# Substitutions in a minibinder against a bacterial CSD domain-containing protein

Target, a bacterial cold-shock domain (CSD) protein: MLYGVVKSFDEHHGFGFITSPTEGDVFVHFTGIVDAGYKTLHTGQKVQFVVVEGKNGPQAAEVSVMTDDEKAAPTV

Starting minibinder, 93 residues: SNLSKKEKEELLKAKLLDKLRMYDAYLKNKVQDYAPDSKRLKRESKKLRKAYRKLVKAGNPTIKEQKKLIKKMDKVVDEVYDVVMRKLKEAAQ

The two are predicted to dock like this:
Amino acid sequence: MLYGVVKSFDEHHGFGFITSPTEGDVFVHFTGIVDAGYKTLHTGQKVQFVVVEGKNGPQAAEVSVMTDDEKAAPTV
Amino acid sequence: SNLSKKEKEELLKAKLLDKLRMYDAYLKNKVQDYAPDSKRLKRESKKLRKAYRKLVKAGNPTIKEQKKLIKKMDKVVDEVYDVVMRKLKEAAQ
């Protein structure tokens, strides 16, 4: 599980970039967002995700906005 | 009032360049996934992506140049988006 911050997101067409310390800027499409009620992102949101290798290179998948508990919790 | 005219122009240039970068990435990632059989969209996407790379390589694109390319990319991005939404609707039946 990787962590990053939403760098930019086009809410009209549902795509953008997540900045990750380890992966750099990773493309995200709204179909890769797993939020049950909302498939959009906003600049500055802290997210967790995985990188999948698509036909056209890496992109973010399993993207969810981090809750306050998740942001504060240490990882082992 | 807080920003000079020059500072406002530099912020706008950066914003437009970021939008171009996002559109380039969208065309790279989604045309093949959703419109693999459209030779027209693939050709138009390739042409626009090449124009983006030339604009970036030149190193200081004007606001006018960026807006012109955004307008062209916007049409293709909208077409690809329509295909994406149609395929998602079909899958949800």

The target site centred on the aromatic strand residues Phe15, Phe17 and Phe27, bordered by polar groups including Asp10 and Asp25. Binder helix 1 covered this patch, while helix 3 met target His13, Phe30 and Thr31.

All structures and binding changes here were computed predictions, not experimental observations. Each trial modified the template, meaning the best design so far. Residues belong to the binder unless identified as the target's.

## Trial 1: Met22Trp, Asp78Ser and Val84Met

Met22 lay against target Ser8, Asp10, Phe15 and Phe17. In helix 3, Asp78 hydrogen-bonded to target His13 and Val84 touched target Phe30. Our model suggested that these substitutions greatly hindered recognition. No reliable pose emerged. Tryptophan may have crowded the patch, but no substitution was tested alone.

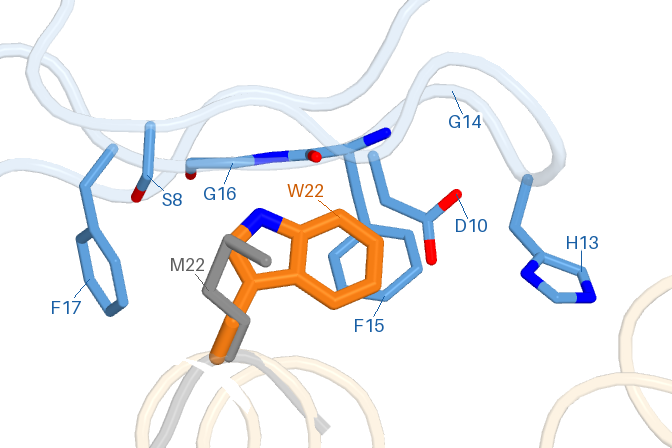
Met22Trp overlaid on the template's pose, with the old side chain gray, the new one orange, and target residues, including Phe15 and Phe17, blue. Throughout, dashed lines are the polar contacts of just the one model drawn; the text counts only contacts that most of the models share.

## Trial 2: Tyr26Arg

Tyr26, in helix 1, rested on target Phe15. Under Tyr26Arg, predicted affinity fell sharply. The binder could not be placed confidently, perhaps because a flexible, charged side chain replaced ring-to-ring packing poorly.

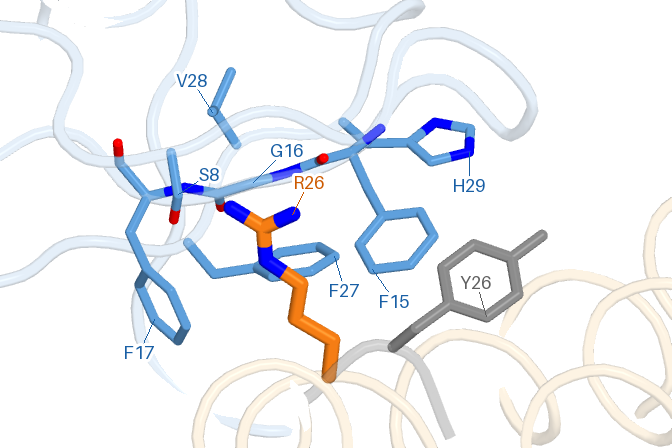
Tyr26Arg overlaid on the template's pose, near target Phe15, Phe27 and His29.

## Trial 3: Tyr23Lys

Tyr23 also leaned on target Phe15. The computed effect of Tyr23Lys on binding was an improvement. Lys23 kept that contact and added a salt bridge to target Asp10, while Met22 gained target Gly16. Lysine probably suited the patch's edge, offering a hydrocarbon stem to the ring and a positive tip to the acid. This variant became the template.

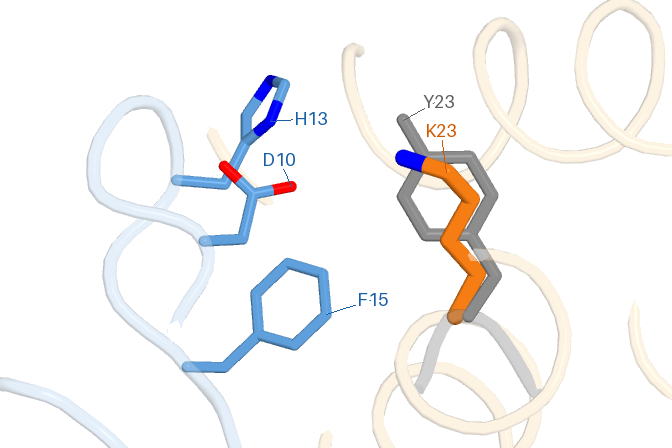
Tyr23Lys with target Asp10, His13 and Phe15.

## Trial 4: Asp78Asn

Asp78 formed a hydrogen bond with target His13. The model said Asp78Asn weakened the interface severely. Asn78 kept the bond, so the contacts did not explain the loss. The negative charge may have mattered, since histidine can carry a positive one.

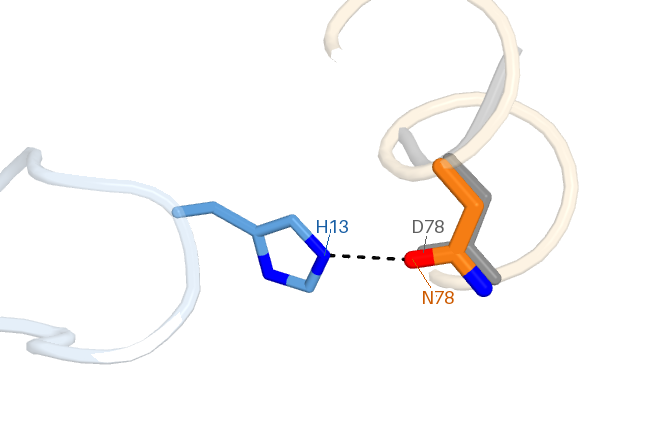
Asp78Asn with target His13.

## Trial 5: Asp18Glu

Asp18, in helix 1, only grazed target Ser8. Our model suggested that Asp18Glu enhanced recognition. Glu18 packed against that serine and hydrogen-bonded to it, probably because an extra methylene brought the same acidic group within reach. The substitution was carried forward.

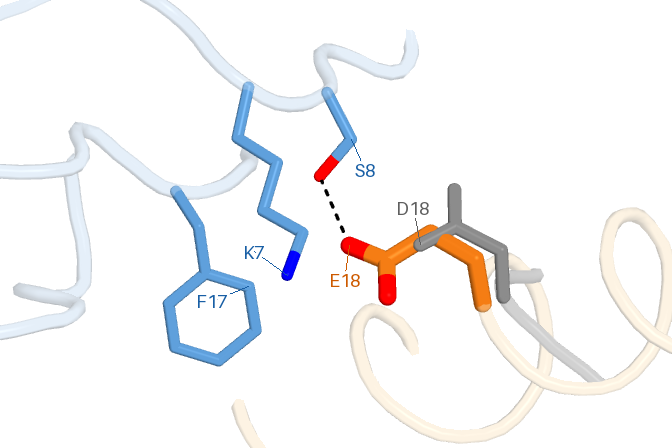
Asp18Glu with target Lys7, Ser8 and Phe17.

## Trial 6: Glu18Lys, Tyr26Lys and Asp78Asn

Glu18 bonded to target Ser8, Tyr26 touched target Phe15 and His29, and Asp78 bonded to target His13. Under these substitutions, expected affinity dropped steeply, and no dependable pose remained. Asp78Asn and a positive charge at position 26 had each hurt alone, so several losses may have combined.

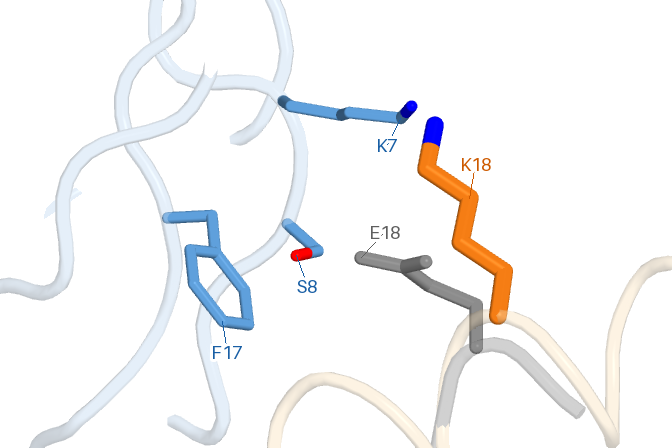
Glu18Lys overlaid on the template's pose, near target Lys7 and Ser8.

## Trial 7: Arg21Lys, Lys23Tyr and Ala25Met

Arg21 paired with target Asp25, touched target Phe17 and sat near the like-charged target Lys7. Lys23 bridged to target Asp10, and Ala25 faced target Phe17 and Phe27. The modelled effect on binding was a large reduction. Lys21 and Met25 kept their predecessors' partners and Glu18 gained a salt bridge to target Lys7, but Tyr23 could not form one with target Asp10. That loss plausibly contributed, as might methionine's bulk.

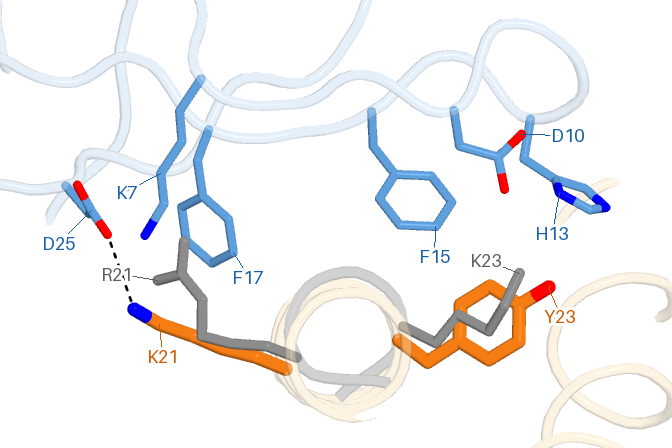
Arg21Lys and Lys23Tyr with target Asp10, Phe15, Phe17 and Asp25.

## Trial 8: Asp33Glu

Asp33, in helix 1, brushed target Lys55, Asn56 and Gln59. According to the model, Asp33Glu greatly weakened the interface. Glu33 made no lasting contact. Lengthening an acid had helped at position 18 but hurt here, by more than such faint contacts explained.

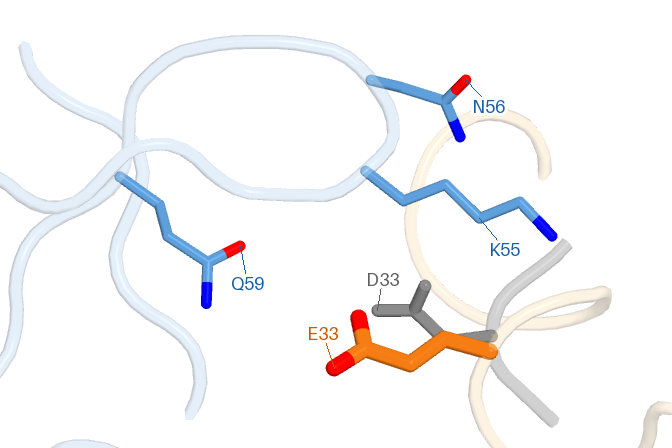
Asp33Glu with target Lys55, Asn56 and Gln59.

## Trial 9: Asn29Leu, Gln32Tyr and Val56Ile

Asn29 touched target Phe27 and hydrogen-bonded to target Gln59, while Gln32 skimmed target Asn56. The binder's Val56, in helix 2, had no stable target contact. Our model suggested that the combination enhanced recognition.

Leu29 nestled against target Phe27, Asn56, Gly57 and Gln59, Tyr32 met target Asn56, and Ile56 stayed out of the interface. Nearby, Lys28 traded packing on target Asn56 for a backbone hydrogen bond, Lys30 reached target Phe27, and Asp33 bonded to target Gln59. Broader nonpolar packing beside the patch may have helped. All three substitutions entered the template.

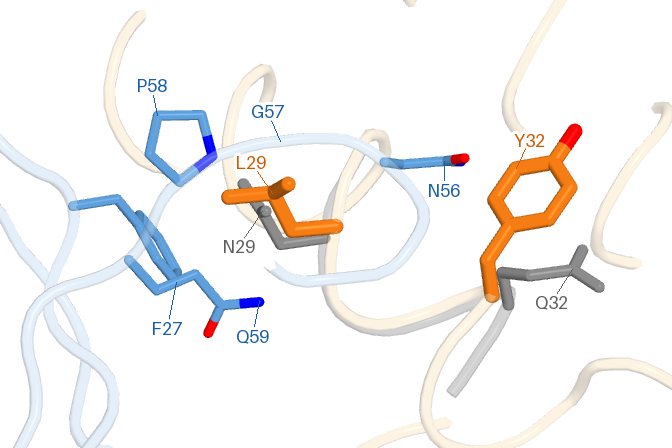
Asn29Leu and Gln32Tyr with target Phe27, Asn56, Gly57 and Gln59.

## Trial 10: Glu18Lys

Glu18 held target Ser8 through packing and a hydrogen bond. Under Glu18Lys, predicted affinity went down sharply. Lys18 found no steady partner, and may have been repelled by target Lys7.

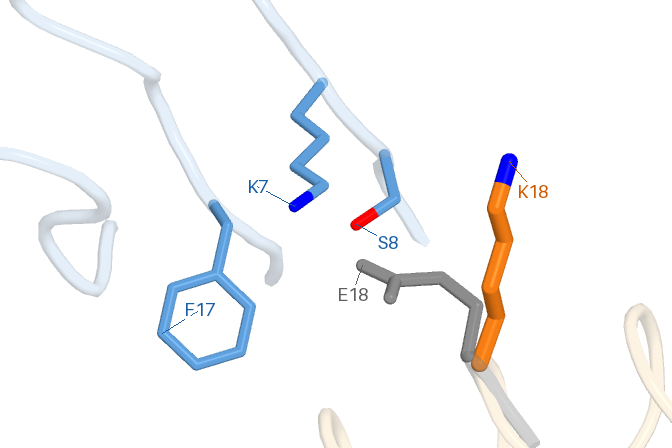
Glu18Lys with target Lys7, Ser8 and Phe17.

## Trial 11: Tyr26Ile

Tyr26 now contacted target Phe15, Phe27 and His29. The computed effect of Tyr26Ile on binding was a large reduction, and the pose became uncertain. Hydrophobicity alone seemed insufficient; a flat ring probably fitted these aromatic neighbours better than a branched chain.

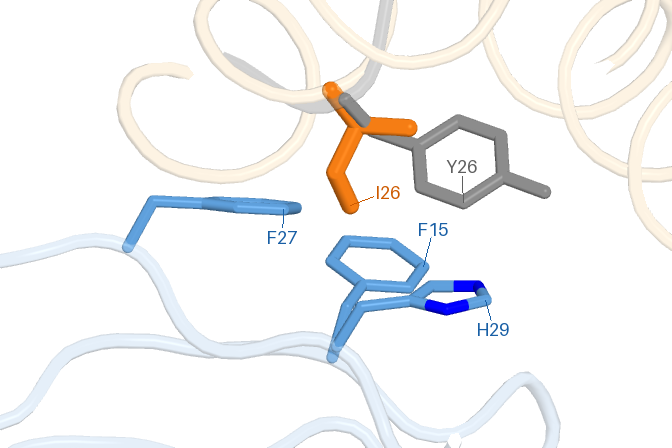
Tyr26Ile overlaid on the template's pose, near target Phe15, Phe27 and His29.

## Trial 12: Glu18Ser, Asp33Val and Tyr81Phe

Glu18 and Asp33 hydrogen-bonded to target Ser8 and Gln59 respectively, while Tyr81, in helix 3, lay against target His13 and Phe30. The model said these substitutions weakened the interface severely. No trustworthy pose resulted. Removing two bonded acids was a plausible cause, though the lost tyrosine hydroxyl could also have mattered.

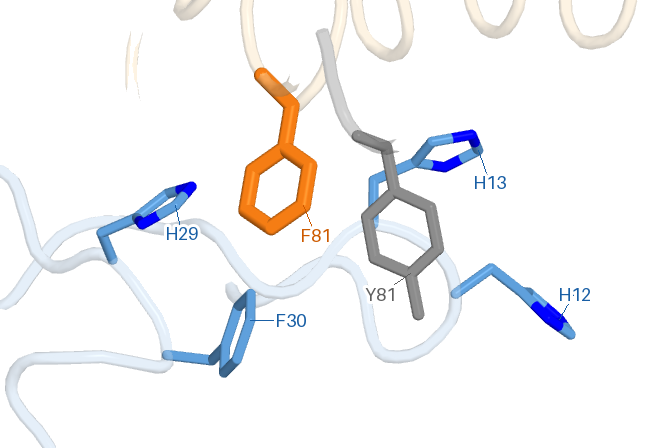
Tyr81Phe with target His12, His13, His29 and Phe30.

## Trial 13: Arg21Lys, Lys23Tyr and Pro36Asp

Arg21 and Lys23 formed salt bridges with target Asp25 and Asp10, while Pro36, in a loop, had no steady partner. Our model suggested that this set greatly hindered recognition. Lys21 kept its bridge, Glu18 gained one to target Lys7, and Asp36 remained unengaged. Position 23 again lost its bridge, Met22 lost target Phe9, and Leu29 and Asp33 both lost target Gln59. Replacing the rigid proline may have compounded the reversal at position 23.

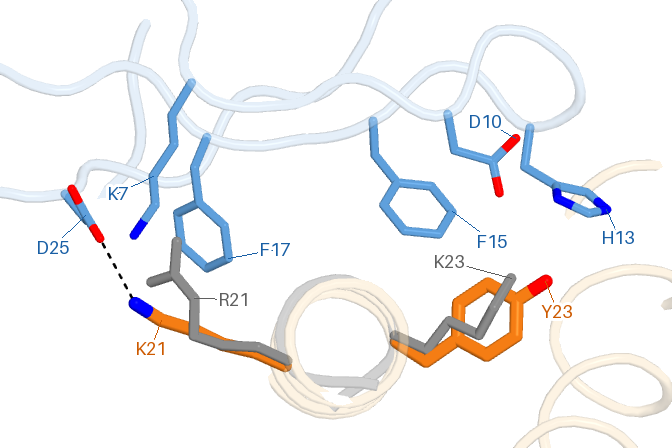
Arg21Lys and Lys23Tyr with target Lys7, Asp10, Phe15 and Asp25.

## Trial 14: Arg21Lys, Tyr26Phe and Lys30Val

Arg21 paired with target Asp25, and Tyr26 touched target Phe15, Phe27 and His29. Lys30 shared the last two and hydrogen-bonded to target Gln59. Under these substitutions, predicted affinity held about steady, and the template was retained.

Lys21 kept the salt bridge, Phe26 kept both phenylalanine contacts, and Val30 kept the packing without the hydrogen bond. Phe26 lost target His29 and Leu29 lost target Gln59, while Glu18 bridged to target Lys7 and Tyr34 bonded to target Thr31. The ring at position 26 seemed more important than its hydroxyl, although gains could have masked losses.

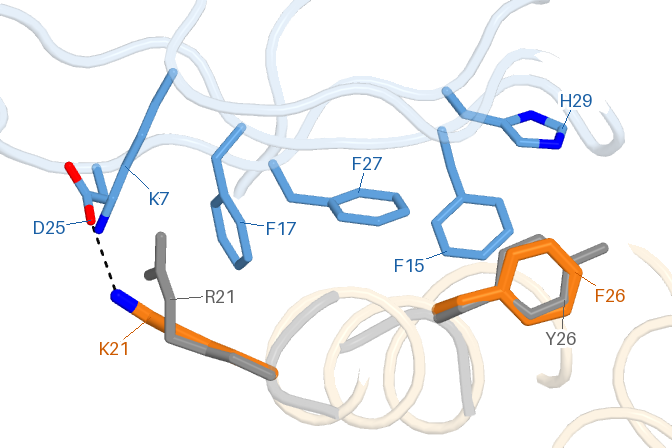
Arg21Lys and Tyr26Phe with target Phe15, Phe17, Asp25 and Phe27.

## Trial 15: Tyr34Ser

Tyr34, in helix 1, made only glancing contact with target His29 and Thr31. The modelled effect of Tyr34Ser on binding was a large reduction, with no reliable placement of the binder. The contacts did not account for this; the ring may have supported the binder's own structure.

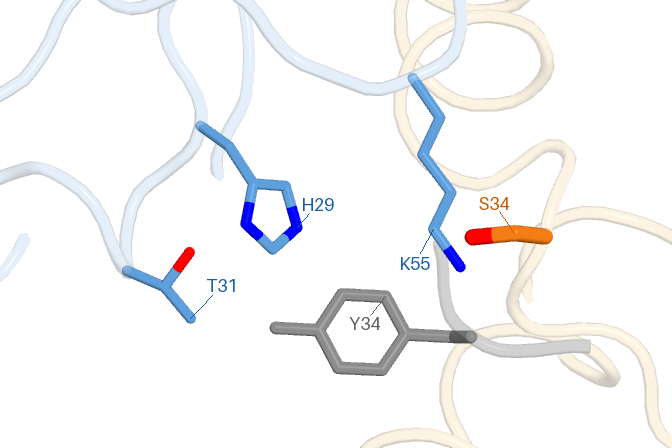
Tyr34Ser overlaid on the template's pose, near target His29, Thr31 and Lys55.

## Trial 16: Leu88Val

Leu88, in helix 3, rested on target Phe30 and Thr31. The model said Leu88Val left interface strength about the same. Val88 kept only target Phe30, which Tyr81 no longer touched. This edge apparently tolerated a smaller nonpolar group, but the template kept leucine.

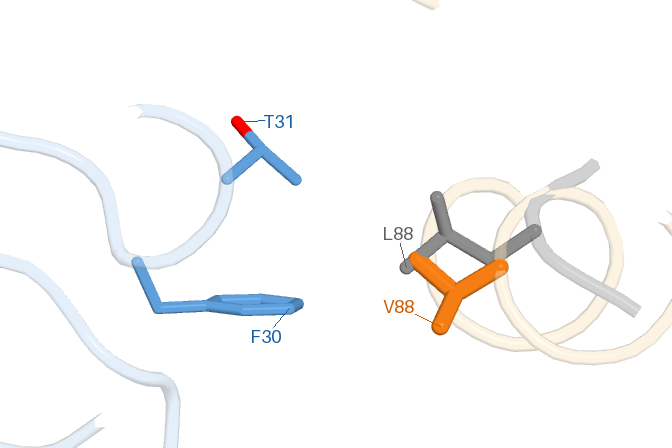
Leu88Val with target Phe30 and Thr31.

## Trial 17: Tyr34Glu

The template's Tyr34 lightly touched target His29 and Thr31. Our model suggested that Tyr34Glu strongly hindered recognition. The pose was unresolved. As with serine, a polar side chain may have lacked the bulk or aromatic surface needed here.

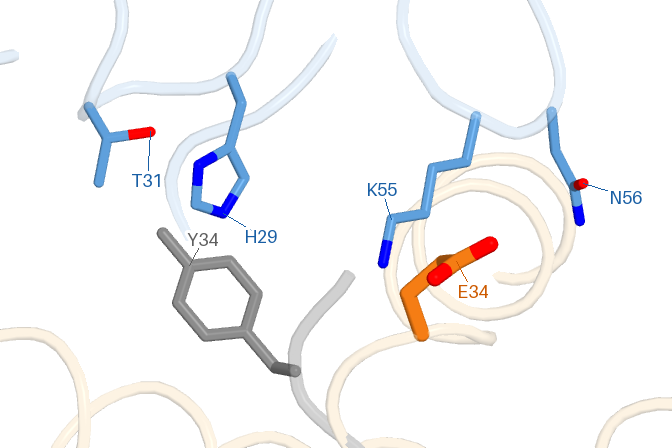
Tyr34Glu overlaid on the template's pose, near target His29, Thr31 and Lys55.

## Trial 18: Tyr32Gln

Tyr32 lay against target Asn56. Under Tyr32Gln, expected affinity was essentially unchanged, and the template stood. Gln32 touched target Lys55 and Asn56. Tyrosine therefore seemed dispensable to the gain in trial 9, leaving Leu29 the likeliest contributor, though it was never separated from Ile56.

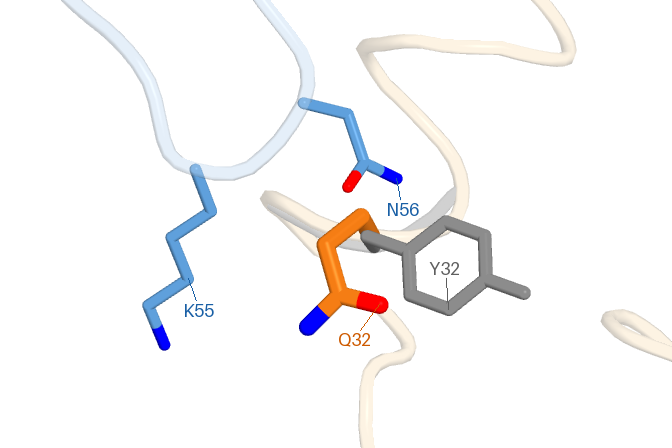
Tyr32Gln with target Lys55 and Asn56.

## The final design

The best design came from trial 9 and carried Asp18Glu, Tyr23Lys, Asn29Leu, Gln32Tyr and Val56Ile. It was predicted to bind far better than the start, with a confidently modelled interface.

Final sequence: SNLSKKEKEELLKAKLLEKLRMKDAYLKLKVYDYAPDSKRLKRESKKLRKAYRKLIKAGNPTIKEQKKLIKKMDKVVDEVYDVVMRKLKEAAQ

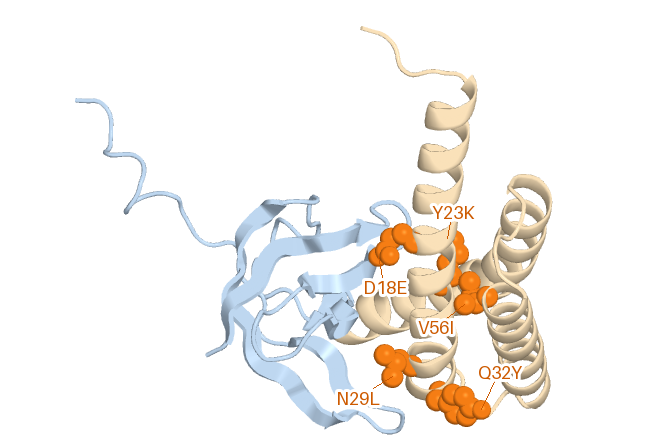
The final complex, with the target pale blue, the binder pale orange and side chains that differ from the start as orange spheres.

## What this target wants from a binder

The predictions favored a nonpolar helix face over the target's phenylalanine patch: Met22, Ala25, an aromatic ring at position 26 and probably leucine at 29. Around it, they favored polar side chains of suitable charge and length: glutamate at 18 for target Ser8, a positive residue at 21 for target Asp25, lysine at 23 for target Asp10, and aspartates at 33 and 78 for target Gln59 and His13. Helix 3 added packing through Val77, Tyr81, Val84 and Leu88.

Positions 32 and 88 tolerated the alternatives tried. The predictions disfavored losing the ring at 26 or 34, reversing the charge at 18, lengthening Asp33 and neutralizing Asp78.